# Reshaping a minibinder against peptide-methionine (S)-S-oxide reductase

The surface covered by this binder, on a eukaryotic peptide-methionine (S)-S-oxide reductase, is made of helices and loops that present aromatic side chains alongside charged and polar ones. The binder, 90 residues long, meets it mainly with two helices. All structures and outcomes here are computed, and none is measured.

Target sequence: MSDNSNLATFAGGCFWGVEHYFKKEFGSKLLKTSTGYANGNTDKPSYREVCSGSSGYAEAVQLAFDPSKVSYEQLVTFFWRIHDPTTLNRQGNDVGTQYRSGVYYHTDEQRQVAEKVKEQVQKHFKNPITTEIVPFKNYFKAEDYHQDYLSNNPGGYCNHGFKW

Starting binder: RRYALARINPDADEETVEDVFAFLEKVLKDAGALVAARVGPDPEKGYYAVYELKPGADADAILERLQRFAEIVKGDVADIDVDVEIIDLN

The predicted pose of the binder on its target:
Amino acid sequence: MSDNSNLATFAGGCFWGVEHYFKKEFGSKLLKTSTGYANGNTDKPSYREVCSGSSGYAEAVQLAFDPSKVSYEQLVTFFWRIHDPTTLNRQGNDVGTQYRSGVYYHTDEQRQVAEKVKEQVQKHFKNPITTEIVPFKNYFKAEDYHQDYLSNNPGGYCNHGFKW
Amino acid sequence: RRYALARINPDADEETVEDVFAFLEKVLKDAGALVAARVGPDPEKGYYAVYELKPGADADAILERLQRFAEIVKGDVADIDVDVEIIDLN
């Protein structure tokens, strides 16, 4: 049985922007937020290794949330609102497999919700959503200086924003 | 031409140095300022990265940004010293 304290793991391009938007939108409704590397093929990936594209990891954000305060449906709907999910292995000017769009579900219920929301939000995009919806495999928190990047650099560039 | 030069102490962990230089490279790329990056790691003499900046890039804003992240890295990573400066070559 999955843990009902509930984790959500999303890849939507550069994790700096994804983290920023989730924290801004949900604030204290999120128990924990981190940037990291998800669903890859090596142990203990480093930022440089992930940037090389050879490790299989996606840049991702992992959220711990209280389901009595925010639903997985709200989180995954917001995920598809803040990035372009119609490209393969890229987000804006960020090109590489580490920048792919992904929903890494922790339970079959999360998978079902993600598939439903995908169908509902497709109307907002001219091209088909290409987000991979696959089981969560692994996650490694990125180096501390990646955490809260846009809070530490408020004038920083961000590919992310409301696409609809 | 203008460059950003980052230097890290020679006794820093090489893998960590490579991560920090990749991080600073991404910062410059996102700012739309980066043309190219070259790294010259020499554990005995110190590590350096040279980031070629786009013509017309705001060097003062870039330096301020890189210095802020150098301080963040120094606070997060044990035994690392990161110095950044702008070099103007004719």

Each design makes one or more replacements in the template, the best binder so far, and is compared with it. Replacements always refer to the binder.

## Design 1: A22K, K26R, F69Y

Binder A22 touches target Y47, and F69 rests against target Y149 and N153. Binder K26 lies along target C14, W16 and Y99 and forms a salt bridge with D94.

These replacements leave a binder predicted to be weaker. K22 reaches target C51, while R26 and Y69 add hydrogen bonds to target Y99 and the Y149 backbone, respectively. The added contacts do not explain the decline.

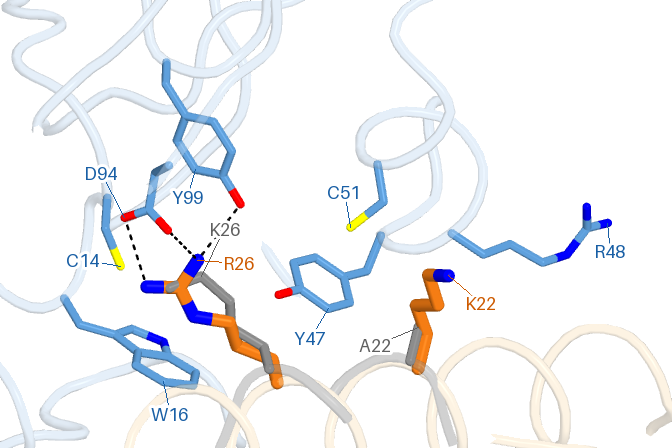
K26R and A22K near target W16, Y47 and D94, with old side chains gray, new ones orange and target residues blue. Here and below, any dashes link polar atoms that lie close in one sampled model; a bond that most other predictions lack is treated as absent in the text.

## Design 2: N9R, E25F, K26D, D76K

Binder N9 and E25 have no consistent target partners. K26 pairs with target D94, while D76 touches target D144 and hydrogen-bonds to the Y145 backbone.

With these installed, the binder is expected to prove far inferior, and no reliable binding arrangement emerges. Both interface replacements reverse a charge. Repulsion between D26 and target D94 is one plausible cause.

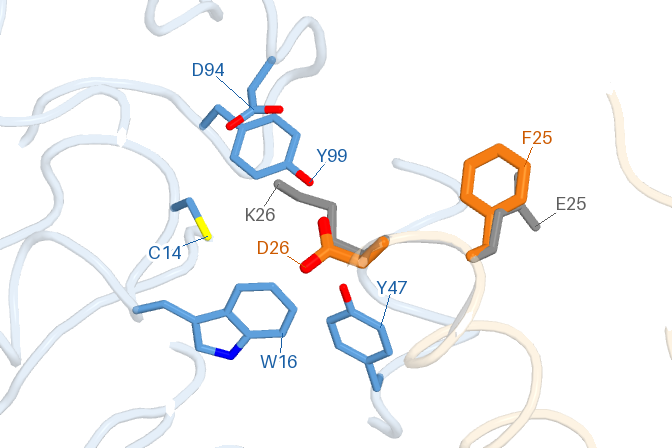
K26D and E25F, overlaid on the template's pose, near target W16, Y47 and D94.

## Design 3: D19S, A22L, K26R

Binder D19 hydrogen-bonds to target S46 and the R48 backbone, close to the similarly charged E143. A22 touches target Y47, and K26 pairs with target D94.

For this variant, binding is expected to increase, and it becomes the template. S19 keeps the backbone bond without the negative charge, while binder E15 takes up target S46. L22 spreads across target Y47, R48 and C51, and R26 retains the salt bridge. Better nonpolar coverage and less repulsion may both contribute.

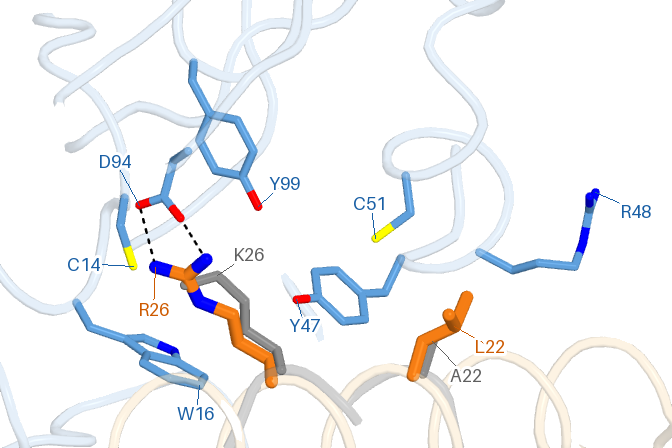
K26R and A22L beside target W16, Y47, R48, C51 and D94.

## Design 4: I72R

Binder I72, on the second helix, sits against target Y145 and N152.

The variant's predicted affinity is lower than the template's. R72 hydrogen-bonds to the backbone of target D144 and Q147 but gives up the isoleucine's packing. In this setting, the polar bonds apparently fail to repay that loss.

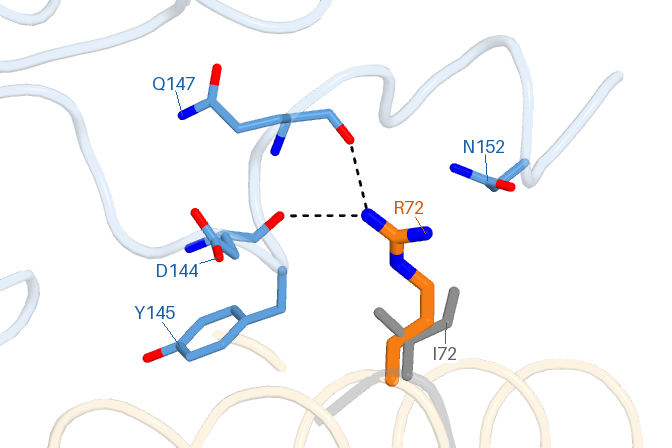
I72R among target D144, Y145, Q147 and N152.

## Design 5: S19D, R26D, D30A

Binder S19 bonds to the target R48 backbone, and R26 pairs with target D94. Binder D30 touches target W16 and Y157, bonding to the latter's backbone.

After these replacements, predicted affinity is far lower, and the binder cannot be placed with confidence. The starting binder accommodates D19, so suspicion falls more on the charge reversal at 26, perhaps compounded by shortening residue 30.

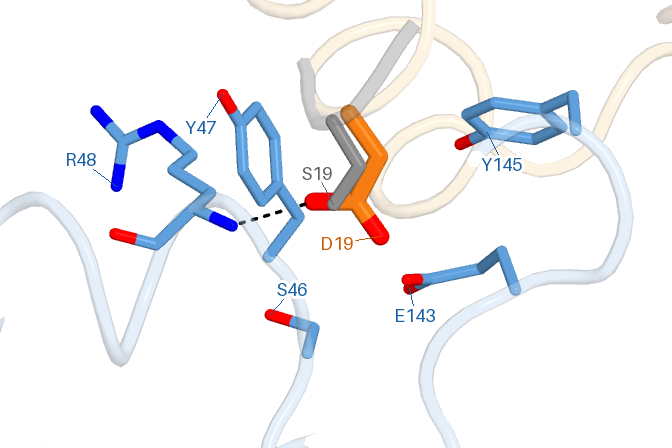
S19D near target S46, R48 and E143.

## Design 6: L22K

Binder L22 covers target Y47, R48 and C51.

L22K leaves a far weaker binder in the prediction. Of those partners, lysine keeps only Y47, and binder E15 no longer lies against target R48. This single replacement shows the value of leucine here, probably because it supplies nonpolar bulk without bringing a positive charge near the target's arginine.

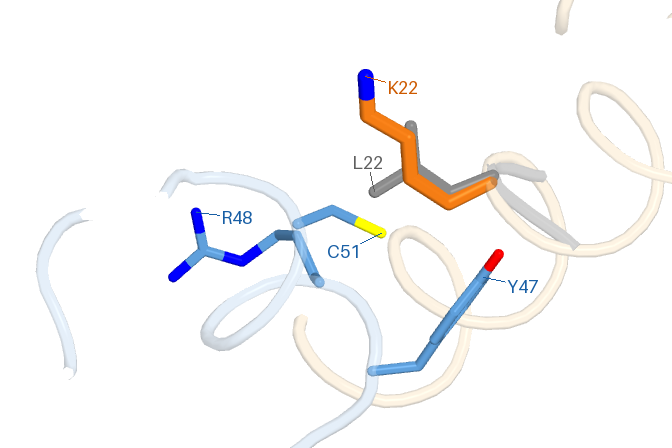
L22K facing target Y47, R48 and C51.

## Design 7: E15N, E18K, F23Y

Binder E15 and E18 both form salt bridges with target R48. Binder F23 nestles among target W16, Y47, Y145, H146 and Y149.

With all three installed, the modelled binder proves far inferior and has no dependable pose. Target R48 loses its acidic partners and faces a lysine, while a hydroxyl must fit into an aromatic cluster. Either change could be costly.

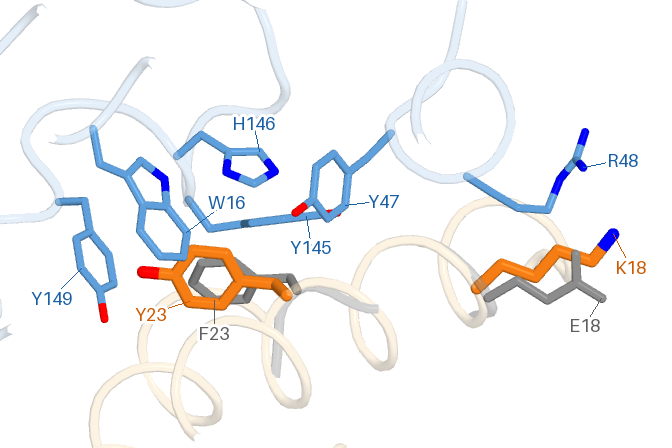
F23Y and E18K, overlaid on the template's pose, near target W16, R48, Y145 and Y149.

## Design 8: R26D, D30A, V39R, D76K

Binder R26 pairs with target D94, D30 touches target W16 and Y157, and D76 sits by target D144 and Y145. V39, in a strand, has no lasting target contact.

Binding is expected to decrease sharply, and no credible complex forms in the model. Every design with aspartate at 26 has fared this way, consistent with repulsion from target D94, although none tests it alone.

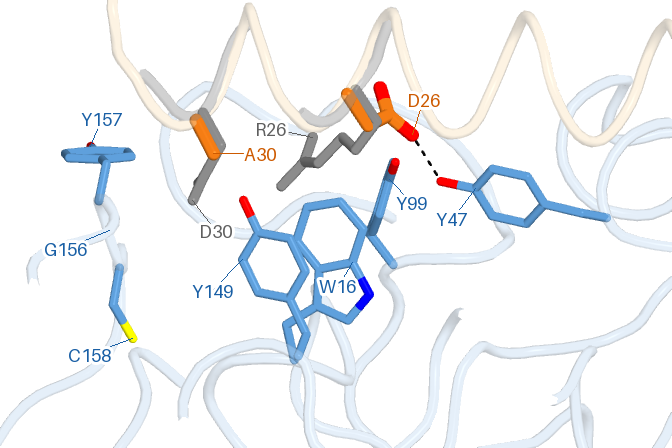
R26D and D30A near target W16, Y99 and Y157.

## Design 9: D30H

Binder D30 touches target W16 and Y157 and hydrogen-bonds to the Y157 backbone.

The variant's computed affinity is higher, so it becomes the template. H30 still touches both aromatic residues, reaches target C14 and hydrogen-bonds to target D94. Binder R26 shifts from D94 to target E59 and Y47. Histidine probably suits this spot because it offers a ring and a hydrogen-bond donor while removing a negative charge near an acidic residue.

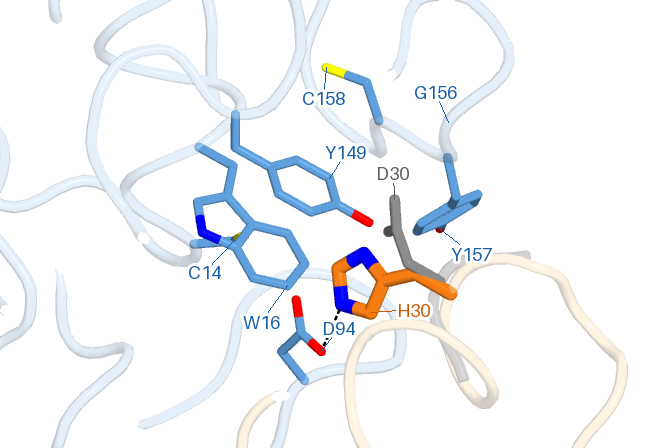
D30H among target C14, W16, D94 and Y157.

## Design 10: E18L, D76F, V77G

Binder E18 pairs with target R48. D76 touches target D144 and bonds to the backbone of Y145, a residue that binder V77 also contacts.

After these replacements, predicted affinity is lower. L18 and F76 stay against target R48 and D144, respectively, but lose the polar bonds, and G77 makes no consistent contact. Nonpolar contact seems a poor substitute here, though the losses cannot be weighed separately.

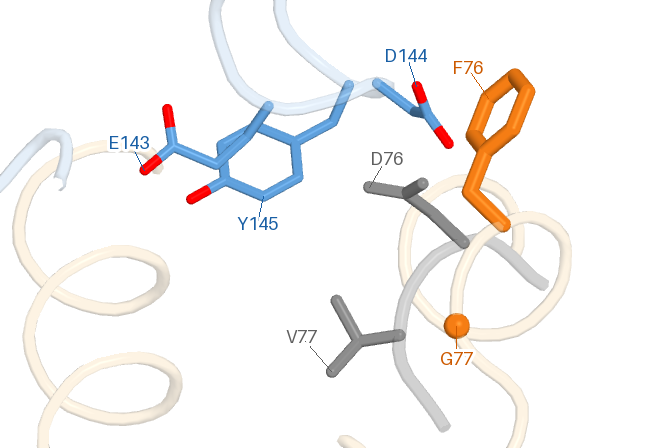
D76F and V77G beside target E143, D144 and Y145.

## Design 11: L22I, F23D, R65H, F69S

Binder L22 covers target Y47, R48 and C51, and F23 occupies the target's aromatic cluster. R65 and F69 touch target N153, with F69 also meeting Y149.

The set leaves a binder predicted to be far weaker, with its position unresolved. F23D is the likeliest cause, since burying a carboxylate among aromatic rings carries a heavy desolvation cost, but the other replacements may contribute.

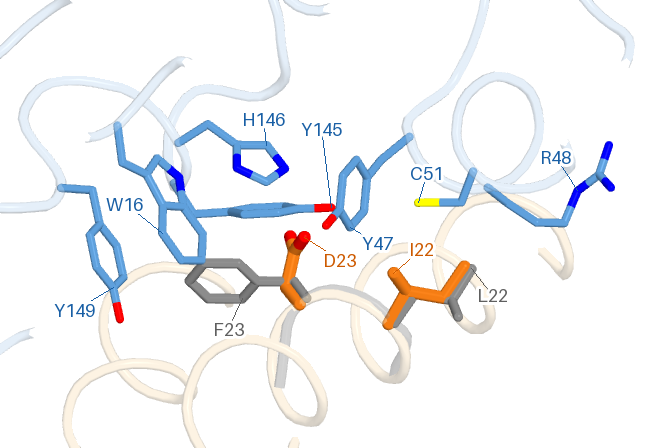
F23D and L22I, overlaid on the template's pose, near target W16, Y47, Y145 and Y149.

## Design 12: R65L

Binder R65 rests against target N153.

With R65L installed, the binder is expected to prove about equivalent, and the template is retained. Leucine only grazes target N153, which suggests that the arginine's contact contributes little.

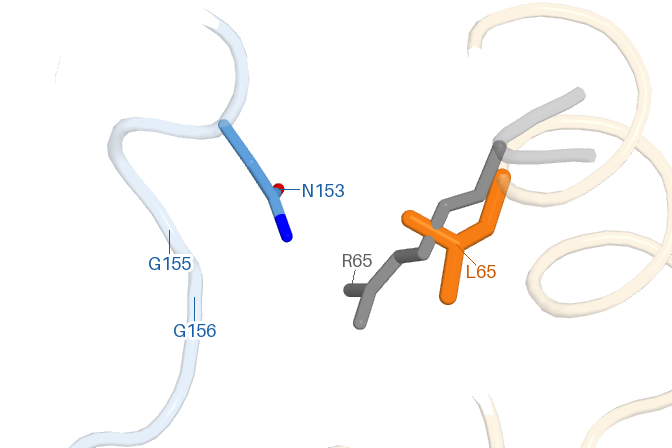
R65L near target N153, G155 and G156.

## Design 13: E15L, R68M, F69Y

Binder E15 hydrogen-bonds to target S46 and pairs with R48. R68 brushes target N152 and N153, and F69 touches target Y149 and N153.

Binding is expected to fall steeply relative to the template. L15 touches target R48 and E49 but cannot make the glutamate's polar bonds, a plausible source of the decline. M68 remains peripheral, and Y69 adds a hydrogen bond to target N153. Binder H30 also loses target C14 and D94.

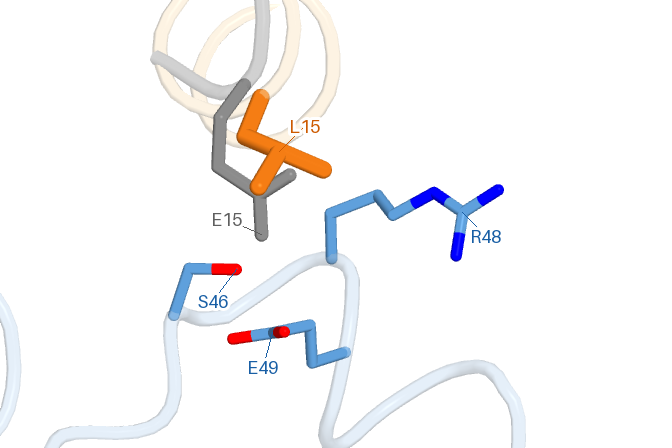
E15L beside target S46, R48 and E49.

## Design 14: L22A, H30S, D60G

Binder L22 spans target Y47, R48 and C51, while H30 meets target C14, W16, D94 and Y157. D60 has no regular target partner.

The variant's modelled affinity is far lower. A22 retains only target Y47, and S30 only target Y157. Shrinking both side chains probably leaves the first helix poorly seated, and glycine at 60 may also destabilize the second.

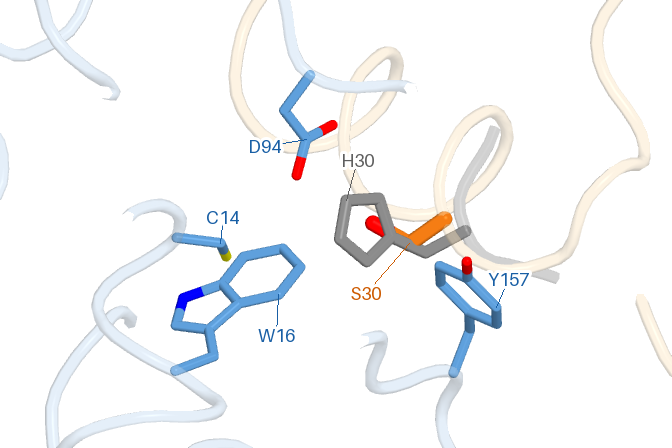
H30S near target C14, W16, D94 and Y157.

## Design 15: R65L, F69G, I72R, K74E

Binder R65 touches target N153, F69 touches target Y149 and N153, and I72 touches target Y145 and N152. K74 makes no sustained target contact.

After these replacements, predicted affinity is higher, and this design becomes the template. L65 remains marginal, and G69 and E74 have no steady partners. R72 hydrogen-bonds to the backbone of target Y145 and Q147 while lying against Y145 and Y149. Binder R26 returns to target D94.

I72R alone lowers predicted affinity in Design 4. Removing the ring at 69 may give arginine room to pack as well as bond, although that pairing is not tested by itself.

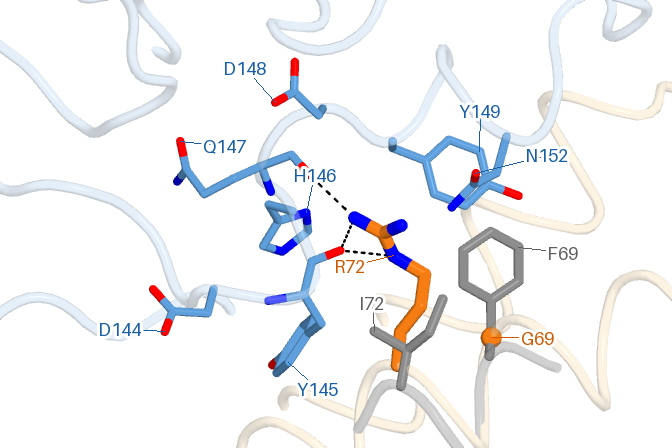
I72R and F69G near target Y145, Q147 and Y149.

## Design 16: N9Q

Binder N9 lies in a loop with no persistent target contact.

N9Q is predicted to leave an equally good binder, so the template stands. Q9 also lacks a target partner, as expected for a conservative replacement away from the interface.

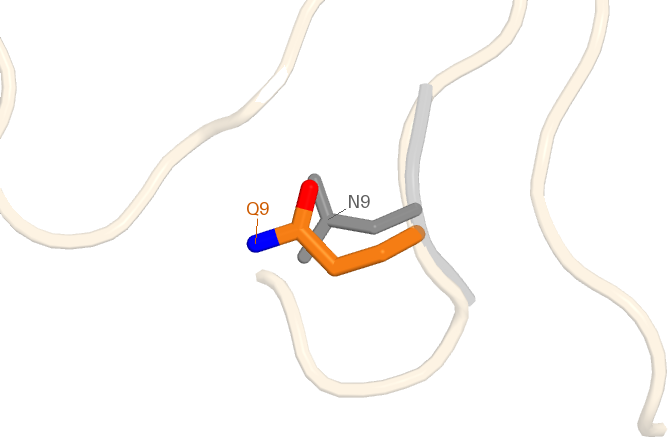
N9Q, with no target residue close enough to be drawn.

## The resulting binder

Design 15 is the best overall, carrying D19S, A22L, K26R, D30H, R65L, F69G, I72R and K74E. Its interface is modelled with confidence, and it is predicted to bind far better than the starting binder.

Final binder: RRYALARINPDADEETVESVFLFLERVLKHAGALVAARVGPDPEKGYYAVYELKPGADADAILELLQRGAERVEGDVADIDVDVEIIDLN

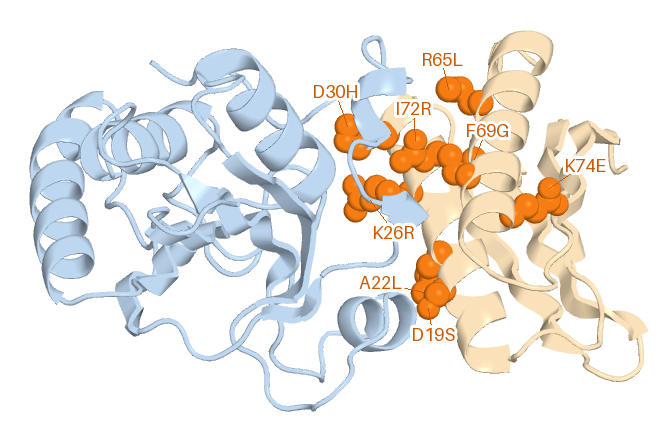
The final complex, with the target pale blue, the binder pale orange and side chains that differ from the start as orange spheres.

## What the target asks of a binder

On the first helix, the predictions favor a nonpolar center: leucine at 22 against target Y47, R48 and C51, and phenylalanine at 23 among target W16, Y145, H146 and Y149. On one side, glutamates at 15 and 18 pair with target R48, beside a small, neutral serine at 19. On the other, a positive side chain at 26 faces target D94, and histidine at 30 lies against target W16. Single replacements support the choices at 22 and 30, while the others rest on contacts and grouped changes.

On the second helix and its following loop, the predictions favor keeping target Y145 covered by binder V73, D76 and V77. Arginine at 72 is favored only in the combination that includes glycine at 69. Positions 9 and 65 tolerate the single replacements tried.

The predictions disfavor lysine at 22 and, less certainly, acidic residues at 23 or 26, small side chains at 22 and 30, tyrosine at 69, and loss of the polar bonds made by 15, 18 and 76.